# A minibinder at the edge of a deaminase sheet

The surface this binder covers, on a deaminase from Streptomyces, is an exposed β-strand near the C-terminus, together with a neighboring helix and nearby loops. All the structures and binding outcomes we discuss are computational predictions, not experimental measurements.

The target sequence is: MLAVDVPESRLSRPGWMQAALRQASRSGCRYPMGAVLVHGNRILAAAPNKRRNAPSVDFRNSTFHAEVATLRRARRTEGATMYVARVDARLRPAMARPCRRCQQALWEAGVQRVFYTDRSGAVQGMAIVHGP

The starting binder, 68 residues long, is: HIREILFFFINEKGKVVFGRMIIDGDNTTIKIPKSLSKKDRKKMIKKMKKFARKKGYTNITVEDDDEQ

This is the structural model for those sequences.
Amino acid sequence: MLAVDVPESRLSRPGWMQAALRQASRSGCRYPMGAVLVHGNRILAAAPNKRRNAPSVDFRNSTFHAEVATLRRARRTEGATMYVARVDARLRPAMARPCRRCQQALWEAGVQRVFYTDRSGAVQGMAIVHGP
Amino acid sequence: HIREILFFFINEKGKVVFGRMIIDGDNTTIKIPKSLSKKDRKKMIKKMKKFARKKGYTNITVEDDDEQ
């Protein structure tokens, strides 16, 4: 879907994933991740994943995923697009495909599309269909 | 570039399940949760095939989703 002319989508796409990568760089977690929620040309929320100081030993619940942290910051999420990025220890893009739990949270929030970094550093897309 | 499309459904037990549509070049694969009743499976496939045809996706195949 790359247009020859300079549409709004071209001006917004590379900048949004770069913003998600910047959120990942701010993470203190062993596996840094970042997310940015966008509607139109506006960022609605952004967050890195974050370590929790919980007494629980359940490692799946010891970290806020970047997607969920971002959804919690947003006043509205319906119709939005999420950009998710991860970096590895050498600061290279790594797989950031939302897990099933985050996929359901994104669906419940009304998010329509997710773009994420894959293992090669390319951007992959996931659409979420709403309604009957 | 969208390569995966999620379709969420409520099954007969009231639980949220989803179908996945994988777009790979000219090939489209519909993956259906193994736990669905015959009736819900048919409904999910029908909705997903209608969507795929409206979008112009080709070479549509259906299989069980090993992730569910």
């Amino acid at each position: 879907m790359l247009a020859v002319d300079v549409p709004e989508s071209r001006l917004s796409r590379p900048g949004w994933m770069q913003a998600a990568l910047r959120q990942a760089s701010r993470s203190g977690c062993r596996y840094p991740m970042g997310a940015v929620l966008v509607h139109g040309n506006r960022i609605l929320a952004a967050a890195p994943n974050k370590r929790r100081n919980a007494p629980s030993v359940d490692f799946r619940n010891s970290t806020f995923h970047a997607e969920v942290a971002t959804l919690r910051r947003a006043r509205r999420t319906e119709g939005a697009t999420m950009y998710v990025a991860r970096v590895d220890a050498r600061l290279r893009p790594a797989m950031a495909r939302p897990c099933r739990r985050c996929q359901q949270a994104l669906w419940e929030a009304g998010v329509q599309r997710v773009f994420y970094t894959d293992r090669s550093g390319a951007v992959q897309g996931m659409a979420i269909v709403h309604g009957p | 570039h969208i390569r995966e499309i999620l379709f969420f459904f409520i099954n007969e037990k009231g639980k949220v399940v989803f179908g996945r549509m994988i777009i790979d070049g000219d090939n489209t694969t519909i993956k259906i949760p193994k736990s669905l009743s015959k009736k819900d499976r048919k409904k999910m496939i029908k909705k997903m095939k209608k969507f795929a045809r409206k979008k112009g996706y080709t070479n549509i195949t259906v299989e069980d989703d090993d992730e569910q």

The binder's first strand lies along the target's strand, joined to it by backbone hydrogen bonds. Every mutation is in the binder, and each trial builds on, and is compared with, the best design so far.

## The strand pair and its flanks

We begin with Phe18Tyr/Lys47Leu. Phe18, on the binder's second strand, rests against the target's Arg100, while the helical Lys47 hydrogen-bonds to the backbone of target Gly131 and Pro132. The pair ranks lower. Tyr18 gains hydrogen bonds to target Arg100 and Gln103, but Leu47 keeps only a nonpolar contact with Pro132, and binder Leu6 and Val16 each lose a contact. The losses may outweigh the gains.

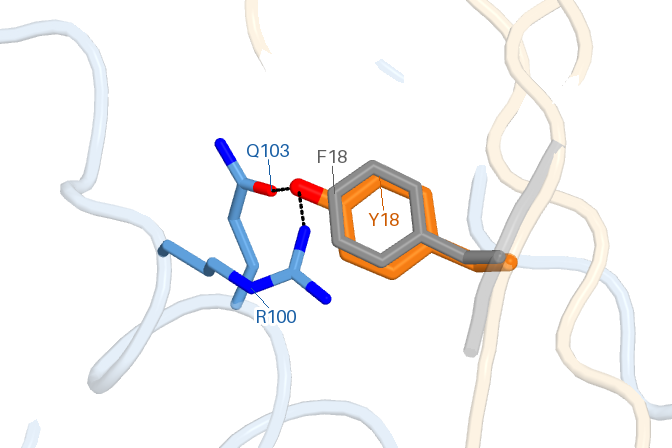
Phe18Tyr beside Arg100 and Gln103, with the old side chain gray, the new one orange and target residues blue, as in all the close-ups. Only one of the repeated predictions is pictured each time, with dashes for its possible hydrogen bonds; the discussion ignores those that don't recur across predictions.

Leu6Val shortens a first-strand side chain that touches the target's Gln103, Met126 and Ile128. The predicted effect is neutral, so leucine stays. Valine reaches only Met126 but preserves the backbone bonds to target Ala127 and Val129, which may matter more.

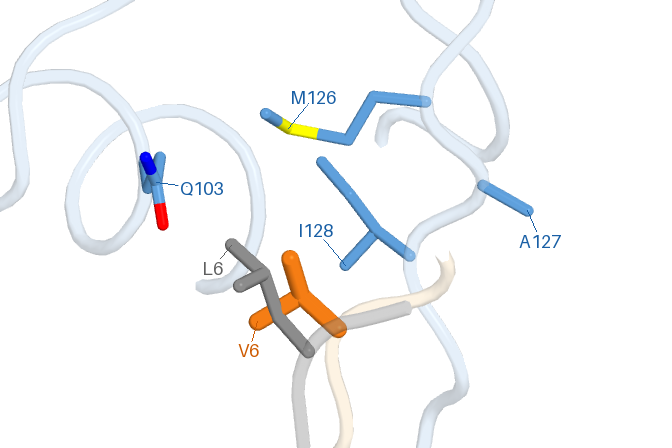
Leu6Val with target Gln103, Met126, Ala127 and Ile128.

Ile10Tyr/Leu36Glu changes a first-strand residue and a loop residue, neither in steady contact with the target. This design is predicted to bind better, and we keep both mutations. Tyr10 grazes the target's Trp107, Glu36 makes no lasting contact, and binder Asp65 gains a salt bridge to target Arg100. Either mutation could be responsible.

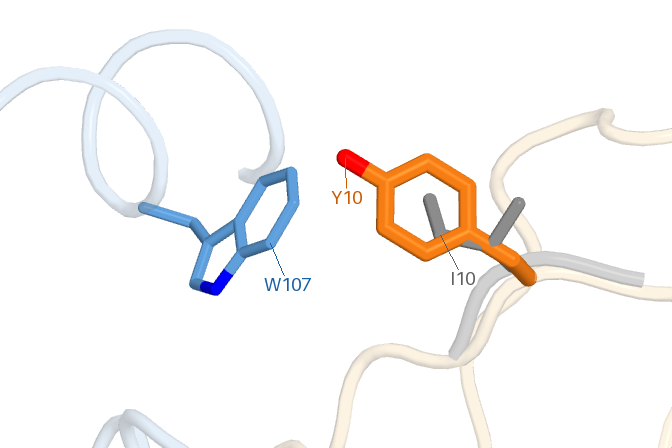
Ile10Tyr near target Trp107.

Next comes Glu4Asp/Phe8Met, both on the first strand. Glu4 forms a salt bridge with the target's Arg97 and a backbone bond with Ala127; Phe8 lies against target Gln103, Gln104, Trp107 and Ile128. The change is computed to be highly unfavorable, and the binder can no longer be placed reliably. Aspartate has less reach and methionine lacks a flat ring, but we cannot apportion the blame.

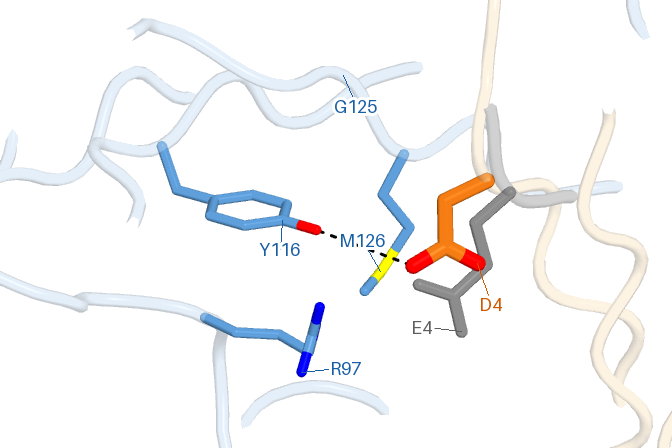
Glu4Asp with target Arg97, Tyr116, Gly125 and Met126.

Arg3Glu reverses a charge just before that strand, where the binder's backbone bonds to target Gly125. It is predicted to destabilize the complex. The pose shifts, the bond disappears, and binder His1 and Ile2 lose contacts too. The side chain seems to influence how the N-terminus settles, even though its steady contact is through the backbone.

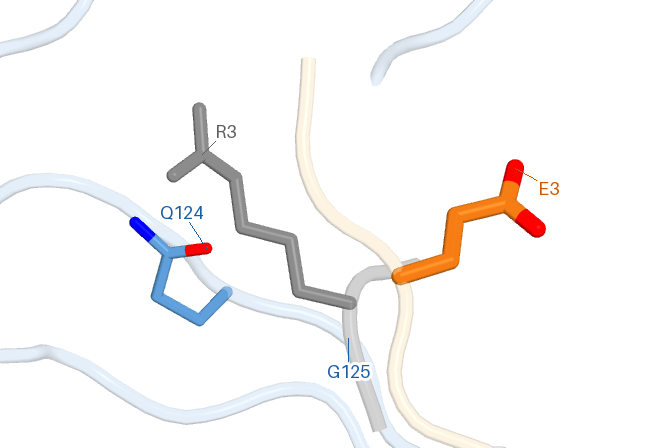
Arg3Glu beside target Gln124 and Gly125.

## The helix and the sheet it accompanies

Thr29Ile/Lys55Gln alters the binder's third strand and its helix, at positions with no steady target contact. The predicted effect is positive, and both mutations carry forward. Neither new residue engages the target, although binder Ile2 regains a contact with target Ala127. The contacts explain little; isoleucine's preference for strands might help the fold.

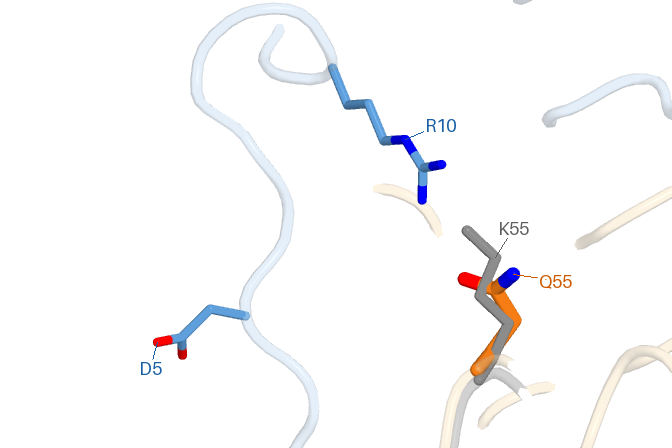
Lys55Gln near target Asp5 and Arg10.

Phe8Leu/Phe51Met replaces two rings: Phe8, spanning the target's helix and Ile128, and the helical Phe51, against target Val129. The variant ranks lower. Leu8 retains only target Trp107, and Met51 trades Val129 for target Leu2. Broad aromatic side chains probably cover these surfaces more fully.

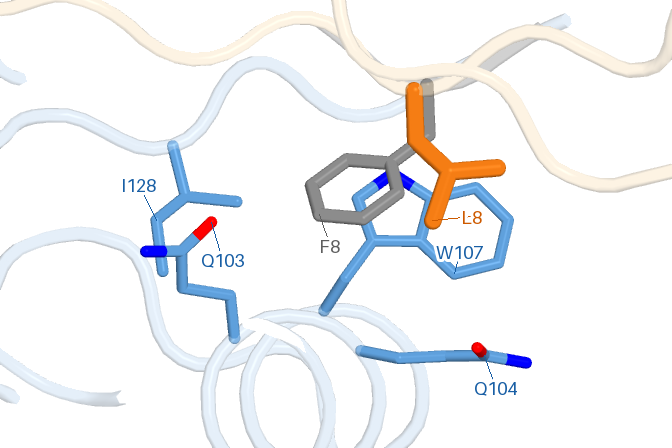
Phe8Leu with target Gln103, Gln104, Trp107 and Ile128.

In Ile22Phe/Tyr57Gln, the second-strand Ile22 has no steady partner on the target, while the loop residue Tyr57 touches target Val4. The result is predicted to bind worse. Neither replacement holds a target contact, so the lost packing on Val4 is one possible cause, and extra bulk at position 22 another.

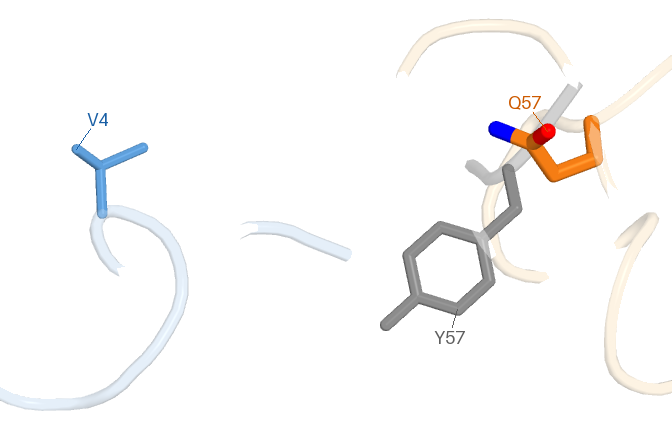
Tyr57Gln near target Val4.

Glu4Asp/Gln68Leu again shortens the partner of target Arg97, this time also changing the binder's last residue, which brushes target Arg100. The predicted effect is strongly negative, with no dependable pose. Two such results share Asp4, suggesting that the right charge is insufficient without glutamate's length.

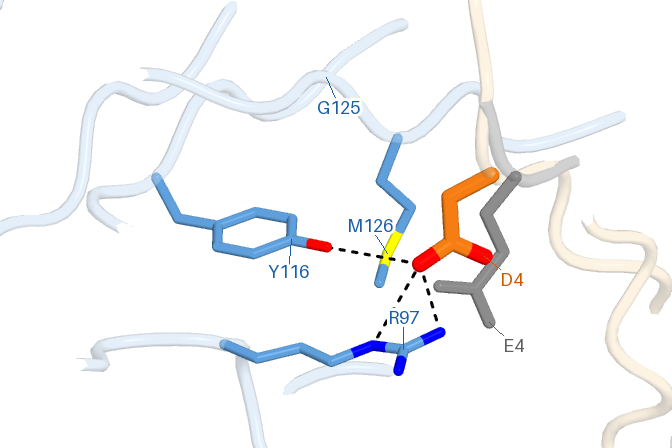
Glu4Asp shown with target Arg97, Tyr116, Gly125 and Met126.

Phe8Leu/Phe51Gly revisits the rings that cover the target's Trp107 and Val129. It ranks far lower. Leu8 again touches only Trp107, Gly51 touches nothing steadily, and binder Leu6 loses target Ile128. Only position 51 distinguishes this from the milder methionine variant, so glycine adds a cost, probably by removing packing and loosening the helix.

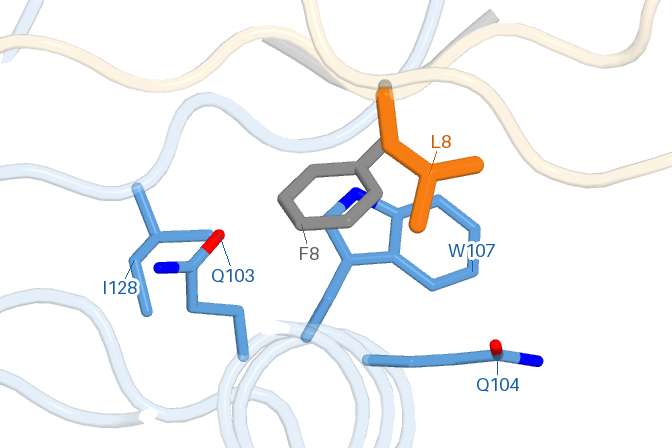
Phe8Leu among target Gln103, Gln104, Trp107 and Ile128.

## The middle of the binder's sheet

Leu6Tyr/Phe7Trp enlarges two neighbors: Leu6, between the target's helix and strand, and Phe7, against target Val129. This is predicted to destabilize the complex severely, and the model finds no convincing placement. Larger rings may crowd the paired backbones apart.

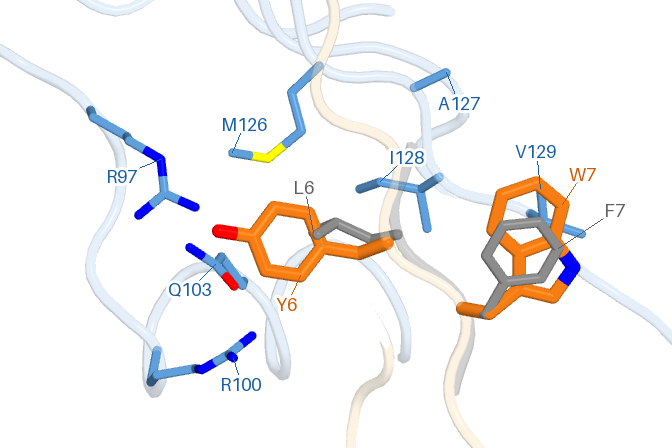
Leu6Tyr/Phe7Trp overlaid on the earlier pose, with target Arg97, Arg100, Gln103 and Met126 through Val129.

Now we take Ile22Phe alone, at a position lacking steady target contact. It is computed to be unfavorable. Phe22 still makes none, but binder Phe8 loses target Gln103 and Tyr10 loses target Trp107. The ring may disturb the binder's own packing, and it could account for the earlier result with Tyr57Gln.

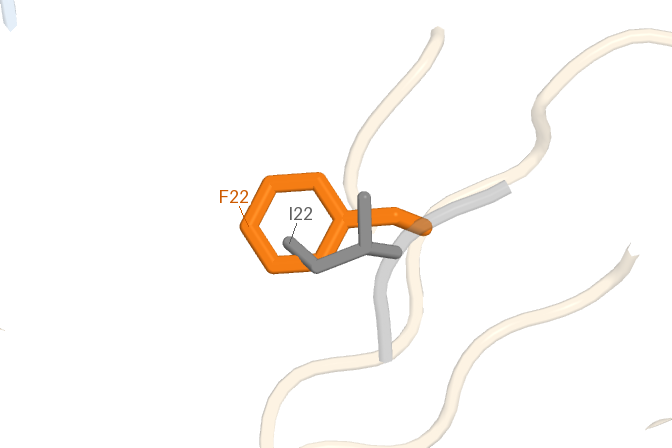
Ile22Phe, with no target residue close enough to draw.

Leu6Phe/Asp65Asn puts a ring where leucine meets target Gln103, Met126 and Ile128, and removes the charge that pairs with target Arg100. The design is predicted to bind much worse, and its position becomes uncertain. With valine tolerated and both aromatic variants faring badly, a size limit at position 6 looks plausible, although the lost charge may contribute.

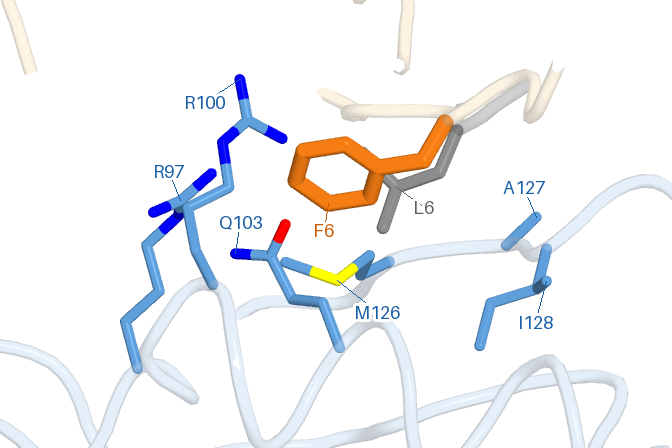
Leu6Phe overlaid on the earlier pose, with target Arg97, Arg100, Gln103 and Met126 through Ile128.

## The two ends of the first strand

Glu4Arg/Asn59Leu reverses the charge facing target Arg97 and changes a loop residue with no steady target contact. The pair ranks much lower, leaving no trustworthy pose from which to read contacts. Repulsion between arginines, in place of a salt bridge, is a likely reason.

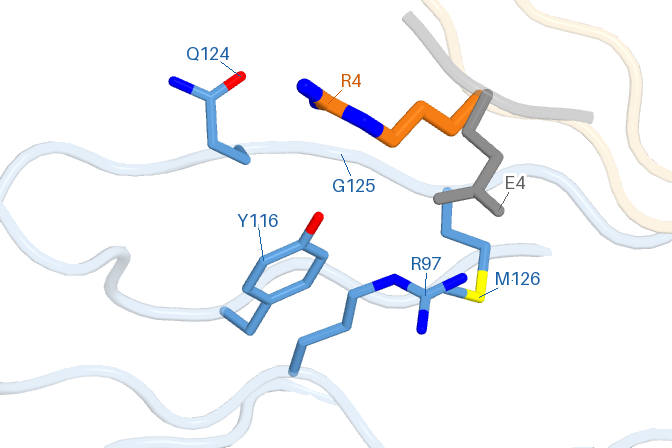
Glu4Arg overlaid on the earlier pose, with target Arg97, Tyr116, Gln124, Gly125 and Met126.

Phe9Gln makes a first-strand residue polar, at a position without steady target contact. The predicted effect is strongly positive, and we keep it. Gln9 only skims the target's Trp107; binder Glu4 picks up target Met126, while Phe18 loses target Gln104. These small shifts hardly explain so large a gain. Perhaps glutamine suits the strand's surroundings better than a bulky hydrophobic ring.

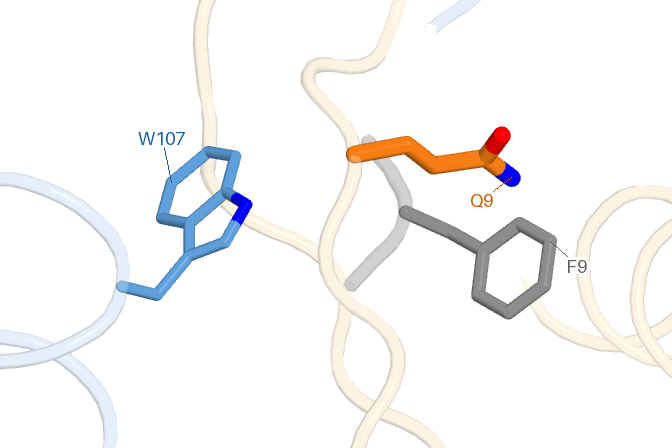
Phe9Gln near target Trp107.

Ile2Val/Gln55Ala trims two side chains. By now Ile2 touches target Val6, Arg113, Phe115 and Gly125 through Ala127, and Gln55 hydrogen-bonds to the backbone of target Val4. The variant ranks about the same and is not adopted. Both positions lose their contacts, while binder Ile5 and Phe51 gain contacts with target Val4. That may compensate, or the lost contacts may contribute little.

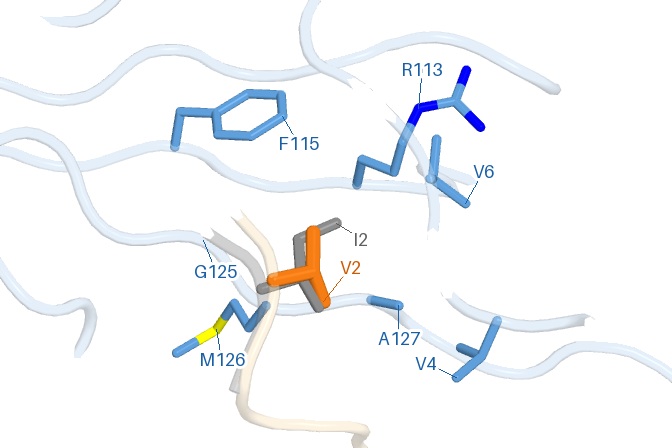
Ile2Val with target Val4, Val6, Arg113, Phe115, Gly125, Met126 and Ala127.

## What this surface asks of a binder

The best design overall carries Phe9Gln/Ile10Tyr/Thr29Ile/Leu36Glu/Lys55Gln and is predicted to bind far better than the start, with a confidently modelled interface.

Its sequence is: HIREILFFQYNEKGKVVFGRMIIDGDNTIIKIPKSESKKDRKKMIKKMKKFARKQGYTNITVEDDDEQ

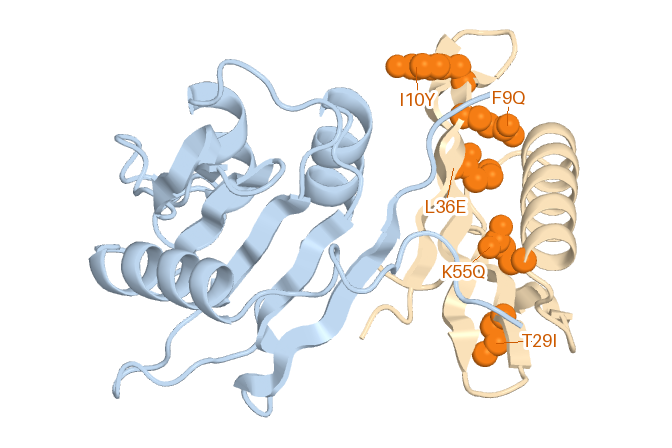
The final complex, with the target pale blue, the binder pale orange and side chains that differ from the start as orange spheres.

The predictions favor a binder strand whose backbone pairs with target Ala127 and Val129. Along it, they favor glutamate at position 4 to reach target Arg97, a modest aliphatic side chain at 6 against target Met126, and phenylalanine at 8 across target Gln103, Gln104, Trp107 and Ile128. Binder Phe7 and Phe51 cover target Val129, while Tyr10 and Val16 meet target Trp107. Glutamine at 9 is the one gain traced to a single mutation.

The predictions disfavor glutamate at binder position 3, phenylalanine at 22 and glycine at 51. On the less certain evidence of paired mutations, they also argue against shortening Glu4 or reversing its charge, placing a ring at 6, or removing the ring at 8.